Scientist: The target is a Bacteroidota secretion system C-terminal sorting domain-containing protein: MVRISIFDLENDLLEQGLSSDHSDNSMLEIYPNPTSSSIRIKNLFSTFEQSAFILYDMTGRVVMKHQIPNGIFTFELDLGMLANGVYQLQIRTANTLQTRKIILEH

The starting nanobody is: DVQLVESGGGLVQAGGSLGLSCAASGTFGRSLAMGWYRQAPGKQREMVATSFVAGGTLYADSAKGRFTISRDNAKNTVYLQMNSLKPEDTAVYYCNYREAVSGWDGNQYWGQGTQVTVSS

Modelled complex:
Amino acid sequence: MVRISIFDLENDLLEQGLSSDHSDNSMLEIYPNPTSSSIRIKNLFSTFEQSAFILYDMTGRVVMKHQIPNGIFTFELDLGMLANGVYQLQIRTANTLQTRKIILEH
Amino acid sequence: DVQLVESGGGLVQAGGSLGLSCAASGTFGRSLAMGWYRQAPGKQREMVATSFVAGGTLYADSAKGRFTISRDNAKNTVYLQMNSLKPEDTAVYYCNYREAVSGWDGNQYWGQGTQVTVSS
Repeated sequence: MVRISIFDLENDLLEQGLSSDHSDNSMLEIYPNPTSSSIRIKNLFSTFEQSAFILYDMTGRVVMKHQIPNGIFTFELDLGMLANGVYQLQIRTANTLQTRKIILEH
Repeated sequence: DVQLVESGGGLVQAGGSLGLSCAASGTFGRSLAMGWYRQAPGKQREMVATSFVAGGTLYADSAKGRFTISRDNAKNTVYLQMNSLKPEDTAVYYCNYREAVSGWDGNQYWGQGTQVTVSS
């Protein structure tokens, strides 16, 4: 079971990273975006722990969902067989929930 | 209920190849994914590869470039082609079936496992 408490940690981290971003969480880098095939998700300051992702298509349907292995800083999703379009990627860690728009054009 | 039947395991020399298959049957909800996990003695079960019905895939770092997951949706079957096998790939390989449910929850089903042994 994963519990998420995001406000205290995100406020501290967002204040440190406000100069680099709007409302995005600066703890994750996701690239390339747009992508023609794969994206890499990198946790900048810590390993993924008790973490998972969901990828939704434009209709809100879950198209990918999985736990992220503990102890890694980065993982890759291969989107090359998905239809072109816009997707919403949610990443849940023990303390945060982050959502990013992913653009797939191949 | 879902039944998953793995096949294709066995003994192979390092550098060799093996193909695994897993067929799903029974009554279950809409499919999200099928995939392969493995468990070596004394270690936790780990994901090897997952193929999503919509077309995405996920590979463990240890499998990238050597293993290829594929699927036949008409047969509810997933395959794992394993090339360039190493002794550290020795494990029981389990088929996994995931139901499509919105949000973080969802049913998973597991096969009985098939042994893969890679000799040095």

How does it sit?

Colleague: Structures and binding outcomes here all come from computation, not experiment. Numbering each chain sequentially, CDR2 and the framework lie against the target's strands around Met64 and His66, and binder Lys64 forms a salt bridge with target Glu76. CDR3 hydrogen-bonds to target Lys65, while its Trp104 rests against Ala52, Phe53, Ile54, Gln90, Arg92 and Leu97.

Scientist: In CDR3, Arg98 hydrogen-bonds to target His66. Can I order glutamine in its place without losing binding?

Colleague: Yes, predicted binding holds steady. Glutamine only grazes target Lys65 and His66, so that bond seems dispensable. Arg98 stays.

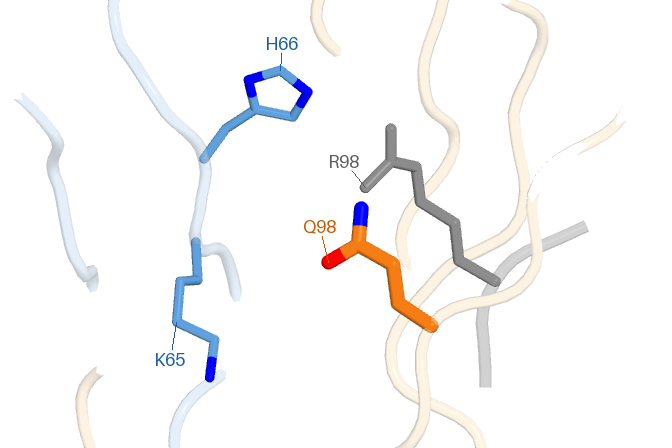
Glutamine (orange) in place of Arg98 (gray), with target Lys65 and His66 (blue). Only one of the repeated predictions is pictured each time, with dashes for its possible hydrogen bonds; some don't hold up in repeat predictions, and the text doesn't count them.

Scientist: Asp105 in CDR3 makes a backbone hydrogen bond to target Lys65. How would you describe the impact of asparagine there?

Colleague: Strongly negative, most likely, with no reliable binding arrangement emerging. Asparagine has the same backbone, so the lost negative charge near the lysine may matter.

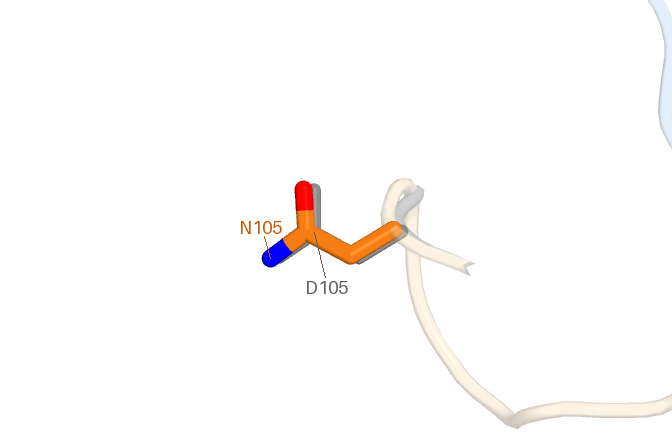
Asparagine in place of Asp105, with no target residue close enough to draw.

Scientist: Take that mutation plus aspartate in place of Trp104, which covers the target's Ile54 patch. Better or worse than the start?

Colleague: Far worse, by prediction, and its position is uncertain. Asn105 was already damaging alone, so this says little about tryptophan.

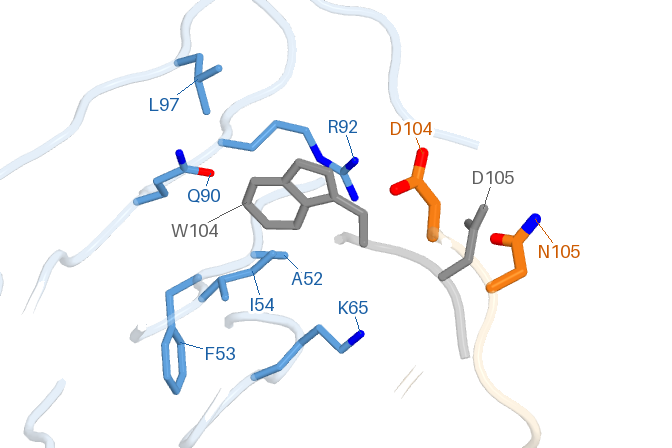
Asp104 and Asn105 overlaid on the earlier pose, with target Ala52, Phe53, Ile54, Lys65, Gln90, Arg92 and Leu97.

Scientist: Thr57 in CDR2 pairs backbone to backbone with target Asp78. Can I safely order isoleucine there?

Colleague: No, binding likely drops. The backbone bond survives, so the contacts don't explain the loss.

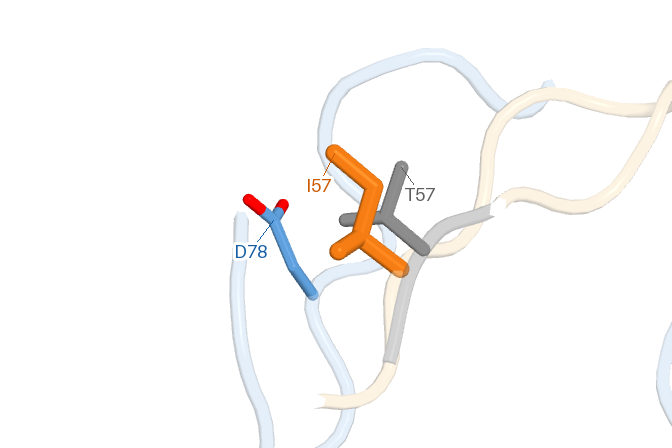
Isoleucine in place of Thr57, beside target Asp78.

Scientist: In CDR2, Gly55 brushes target Met81 and Leu82, and Gly56 brushes Met64, Asp78 and Leu82. What is the impact of leucine and alanine there, respectively, with arginine in place of Asp105?

Colleague: Very negative, most likely; the variant finds no convincing fit. Arginine could repel target Lys65, or the loop may need its glycines' flexibility, but these effects aren't separated.

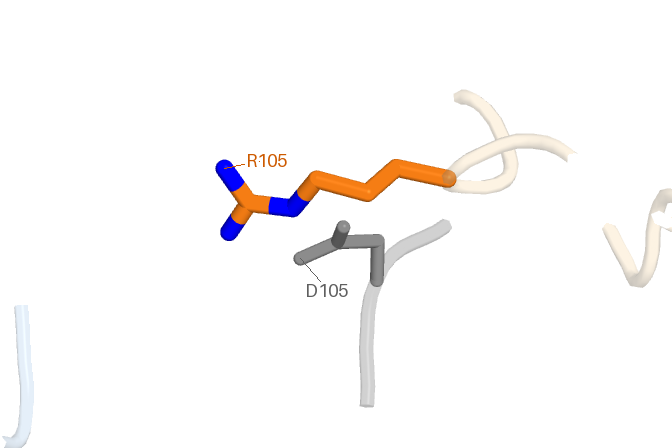
Arginine in place of Asp105, overlaid on the earlier pose, with no target residue close enough to draw.

Scientist: Consider valine in place of Gly55, lysine in place of Thr57, and tyrosine in place of CDR3's Val101, whose backbone bonds to target Lys65. Better or worse?

Colleague: Predicted binding falls sharply, with no dependable placement. Crowding at position 55 is one possibility, though any of these mutations could be responsible. The start remains the best design so far.

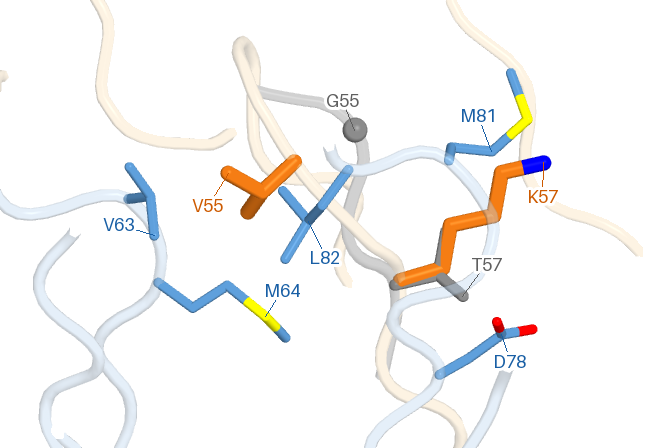
Val55 and Lys57 overlaid on the earlier pose, with target Val63, Met64, Asp78, Met81 and Leu82.

Scientist: Gly106 in CDR3 has no steady target contact. Can I order aspartate there without worry?

Colleague: No, a large drop is expected, and the pose is unresolved. The contacts offer no explanation; perhaps this version of the loop accommodates the side chain poorly.

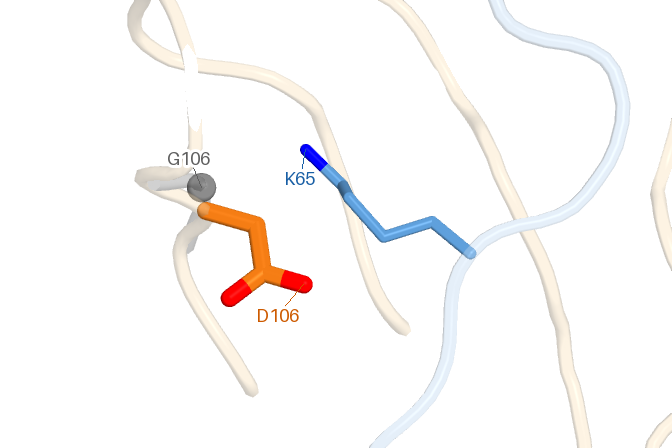
Aspartate in place of Gly106, overlaid on the earlier pose near target Lys65.

Scientist: How about isoleucine in place of Thr57, beside target Asp78, plus leucine in place of Ala100, a CDR3 residue without a steady contact?

Colleague: Positive, most likely, making this the best design so far. Leu100 reaches target Val62, which binder Leu32 lets go. Ile57 keeps its backbone bond and leans on Asp78. Since isoleucine alone hurt, leucine's hydrophobic contact probably drives the gain. Both carry forward.

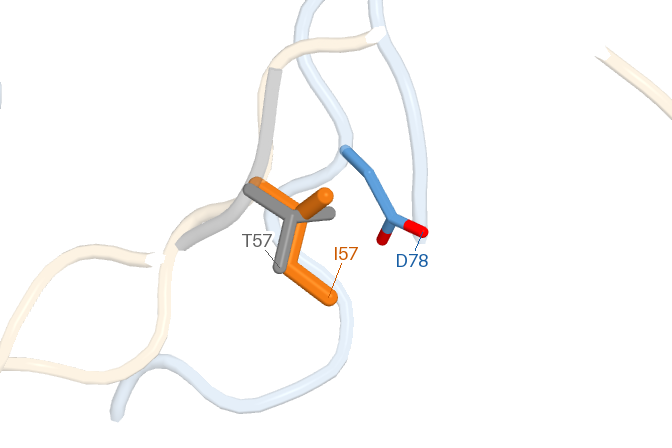
Isoleucine in place of Thr57 in this variant, beside target Asp78.

Scientist: On that design, is asparagine in place of Asp105, still bonded to target Lys65, better or worse?

Colleague: Much worse in the prediction, without a trustworthy pose. Leu100 apparently cannot make up for the missing charge.

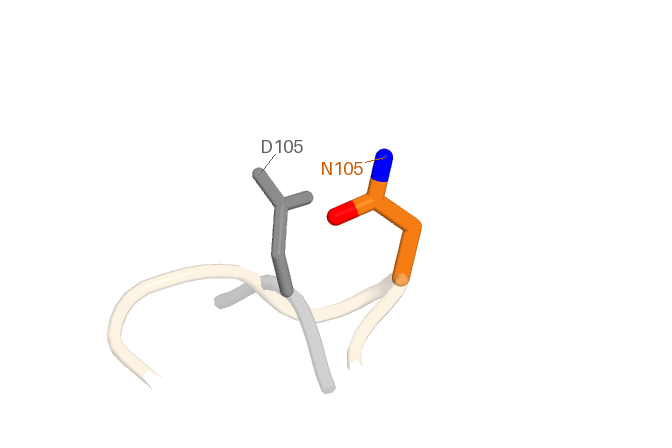
Asparagine in place of Asp105, overlaid on the earlier pose, with no target residue near enough to show.

Scientist: In CDR2, Phe52 lies against target Met64 and Lys65, and Ala54 against Val63. Can I order alanine in place of Phe52 with tryptophan in place of Ala54?

Colleague: No, binding likely drops steeply, and no clear fit appears. Removing the ring may leave a gap, while tryptophan may crowd a small space.

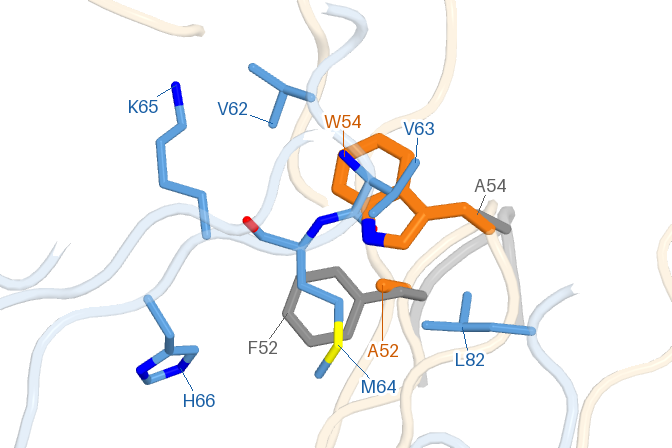
Ala52 and Trp54 overlaid on the earlier pose, with target Val62 through His66 and Leu82.

Scientist: Leu58 in CDR2 touches target Phe53 and His66. What is the impact of isoleucine there, with valine in place of Phe52?

Colleague: Heavily negative, most likely, with the placement in doubt. Losing the ring is again a suspect, though isoleucine's different branching could contribute.

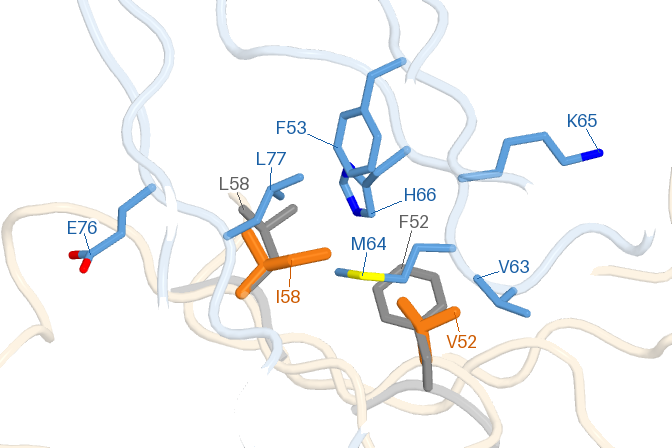
Val52 and Ile58 overlaid on the earlier pose, with target Phe53, Val63 through His66, Glu76 and Leu77.

Scientist: And tyrosine alone in place of Phe52, against target Met64 and Lys65? Better or worse?

Colleague: Better; predicted binding improves. Tyrosine keeps those contacts and adds a hydrogen bond to the Lys65 backbone, while binder Leu32 regains target Val62. Its hydroxyl probably anchors a ring that already fits. This becomes the best design so far.

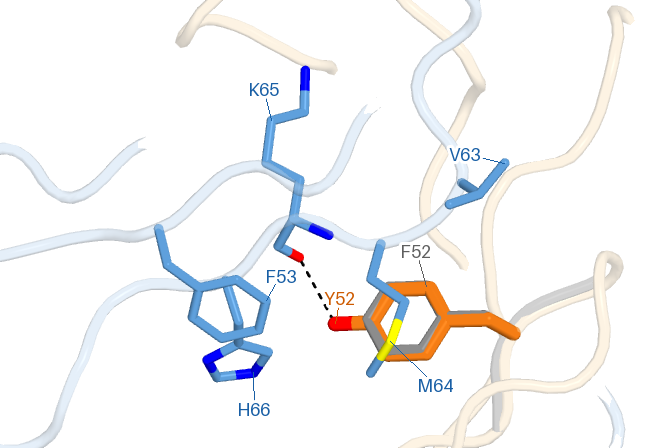
Tyrosine in place of Phe52, with target Phe53 and Val63 through His66.

Scientist: The backbones of CDR3's Gly103 and Asp105 both bond to target Lys65. Can I safely order alanine and asparagine there, respectively?

Colleague: No, binding likely falls. Both bonds persist, Ala103 meets target Tyr56, and Leu100 meets Lys65. However, binder Leu32 loses Val62, Val101 its Lys65 bond, and Trp104 its Gln90 contact. The missing charge may contribute, but neither mutation is isolated on this design.

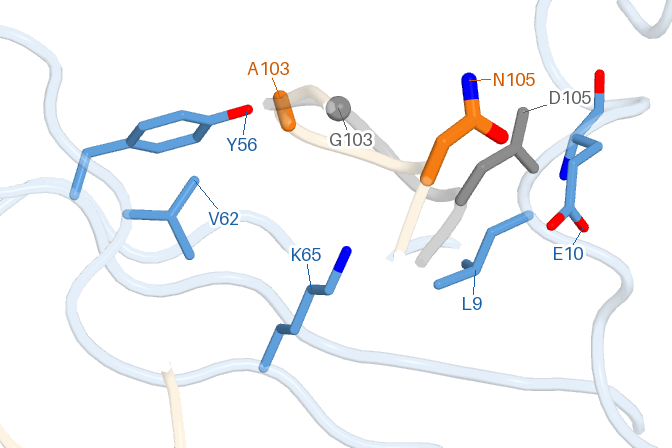
Ala103 and Asn105 with the old binder overlaid on the new pose, near target Leu9, Glu10, Tyr56, Val62 and Lys65.

Scientist: On the tyrosine design, what is the impact of aspartate in place of Trp104, over the target's Ile54 patch, with asparagine in place of Asp105?

Colleague: Severely negative, most likely. Asp104 makes a backbone bond to target Lys65 but abandons the patch, and Asn105 only skims Lys65. Binder Arg98 and Val101 lose their hydrogen bonds. A small charged residue probably cannot replace tryptophan's broad nonpolar surface.

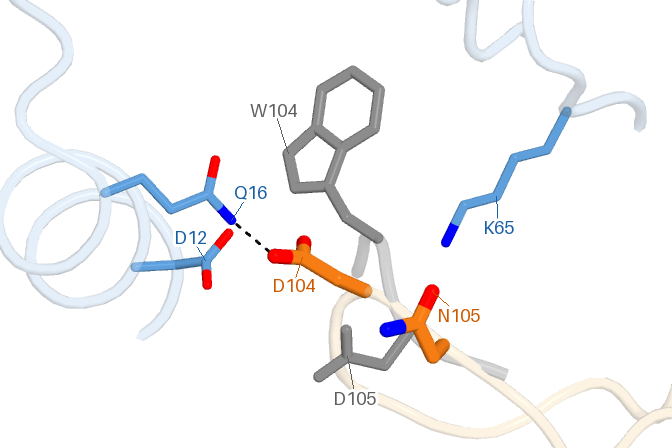
Asp104 and Asn105 with the old binder overlaid on the new pose, near target Asp12, Gln16 and Lys65.

Scientist: Consider alanine in place of Gly103, bonded to target Lys65, with aspartate in place of Gly106, which lacks a steady contact. Better or worse than the best design so far?

Colleague: Neither; it's predicted to be about the same. Ala103 keeps the bond, Asp106 and Leu100 touch Lys65, and Ser102 takes over Val101's bond to it. Binder Leu32 loses Val62 and Arg98 its His66 bond, so gains and losses may cancel. Neither mutation is kept.

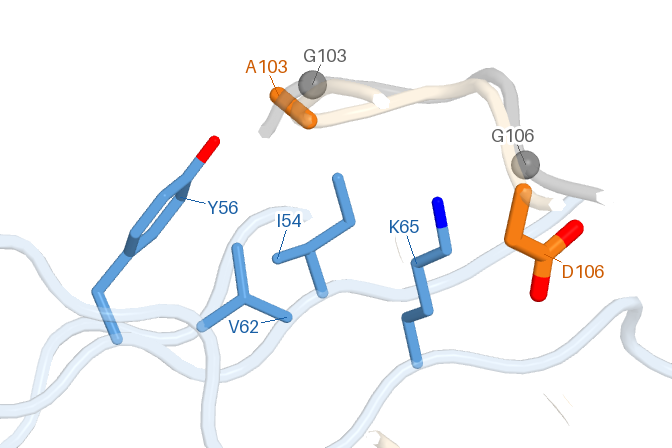
Ala103 and Asp106, with target Ile54, Tyr56, Val62 and Lys65.

Scientist: Thr50 in CDR2 rests against target His66. Can I order valine there, with asparagine in place of Asp105 and aspartate in place of Gly106?

Colleague: Yes, binding should improve, and all three are kept. Asn105 retains the backbone bond to target Lys65, and Asp106 lies against that lysine. Val50 only grazes His66, which framework Tyr37 now presses against. Binder Leu32 loses Val62, and Val101 its Lys65 bond. Asp106 may restore the charge that Asn105 removes, though no mutation can take sole credit.

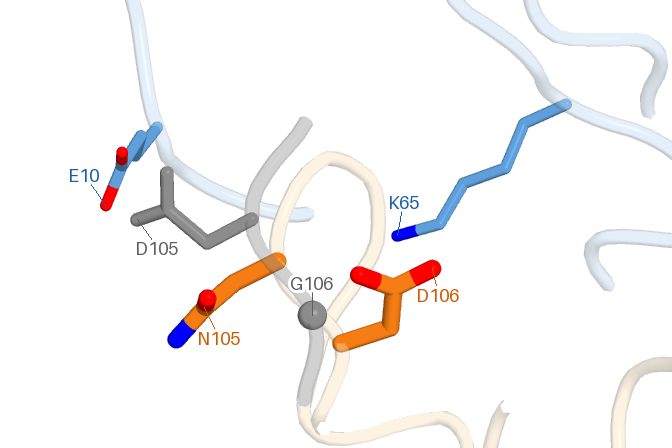
Asn105 and Asp106, with target Glu10 and Lys65.

Scientist: Which design is best overall?

Colleague: That one, carrying Val50, Tyr52, Ile57, Leu100, Asn105 and Asp106. It has a confidently modelled interface and is predicted to bind far better than the start: DVQLVESGGGLVQAGGSLGLSCAASGTFGRSLAMGWYRQAPGKQREMVAVSYVAGGILYADSAKGRFTISRDNAKNTVYLQMNSLKPEDTAVYYCNYRELVSGWNDNQYWGQGTQVTVSS

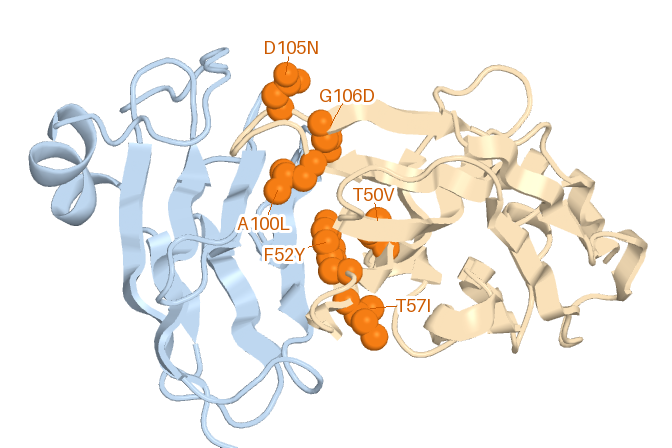
The final complex, with the target pale blue, the binder pale orange and the changed side chains as orange spheres.

Scientist: So what does this target want from a binder?

Colleague: The predictions favor surrounding target Lys65 with CDR3 backbone bonds and a nearby aspartate, at 105 or, in a suitable loop, 106. They favor tyrosine at binder position 52 against target Met64 and Lys65, leucine at 100 against Val62, and tryptophan at 104 over the Ile54 patch. The best design also keeps binder Tyr37, Met47 and Leu58 around target His66, the backbone pairing of 57 with Asp78, and binder Lys64's salt bridge to Glu76.

Avoid removing the charge at 105 without a replacement. Be wary of losing the rings at 52 or 104, or enlarging 54 through 56, although those mutations appear only in combinations.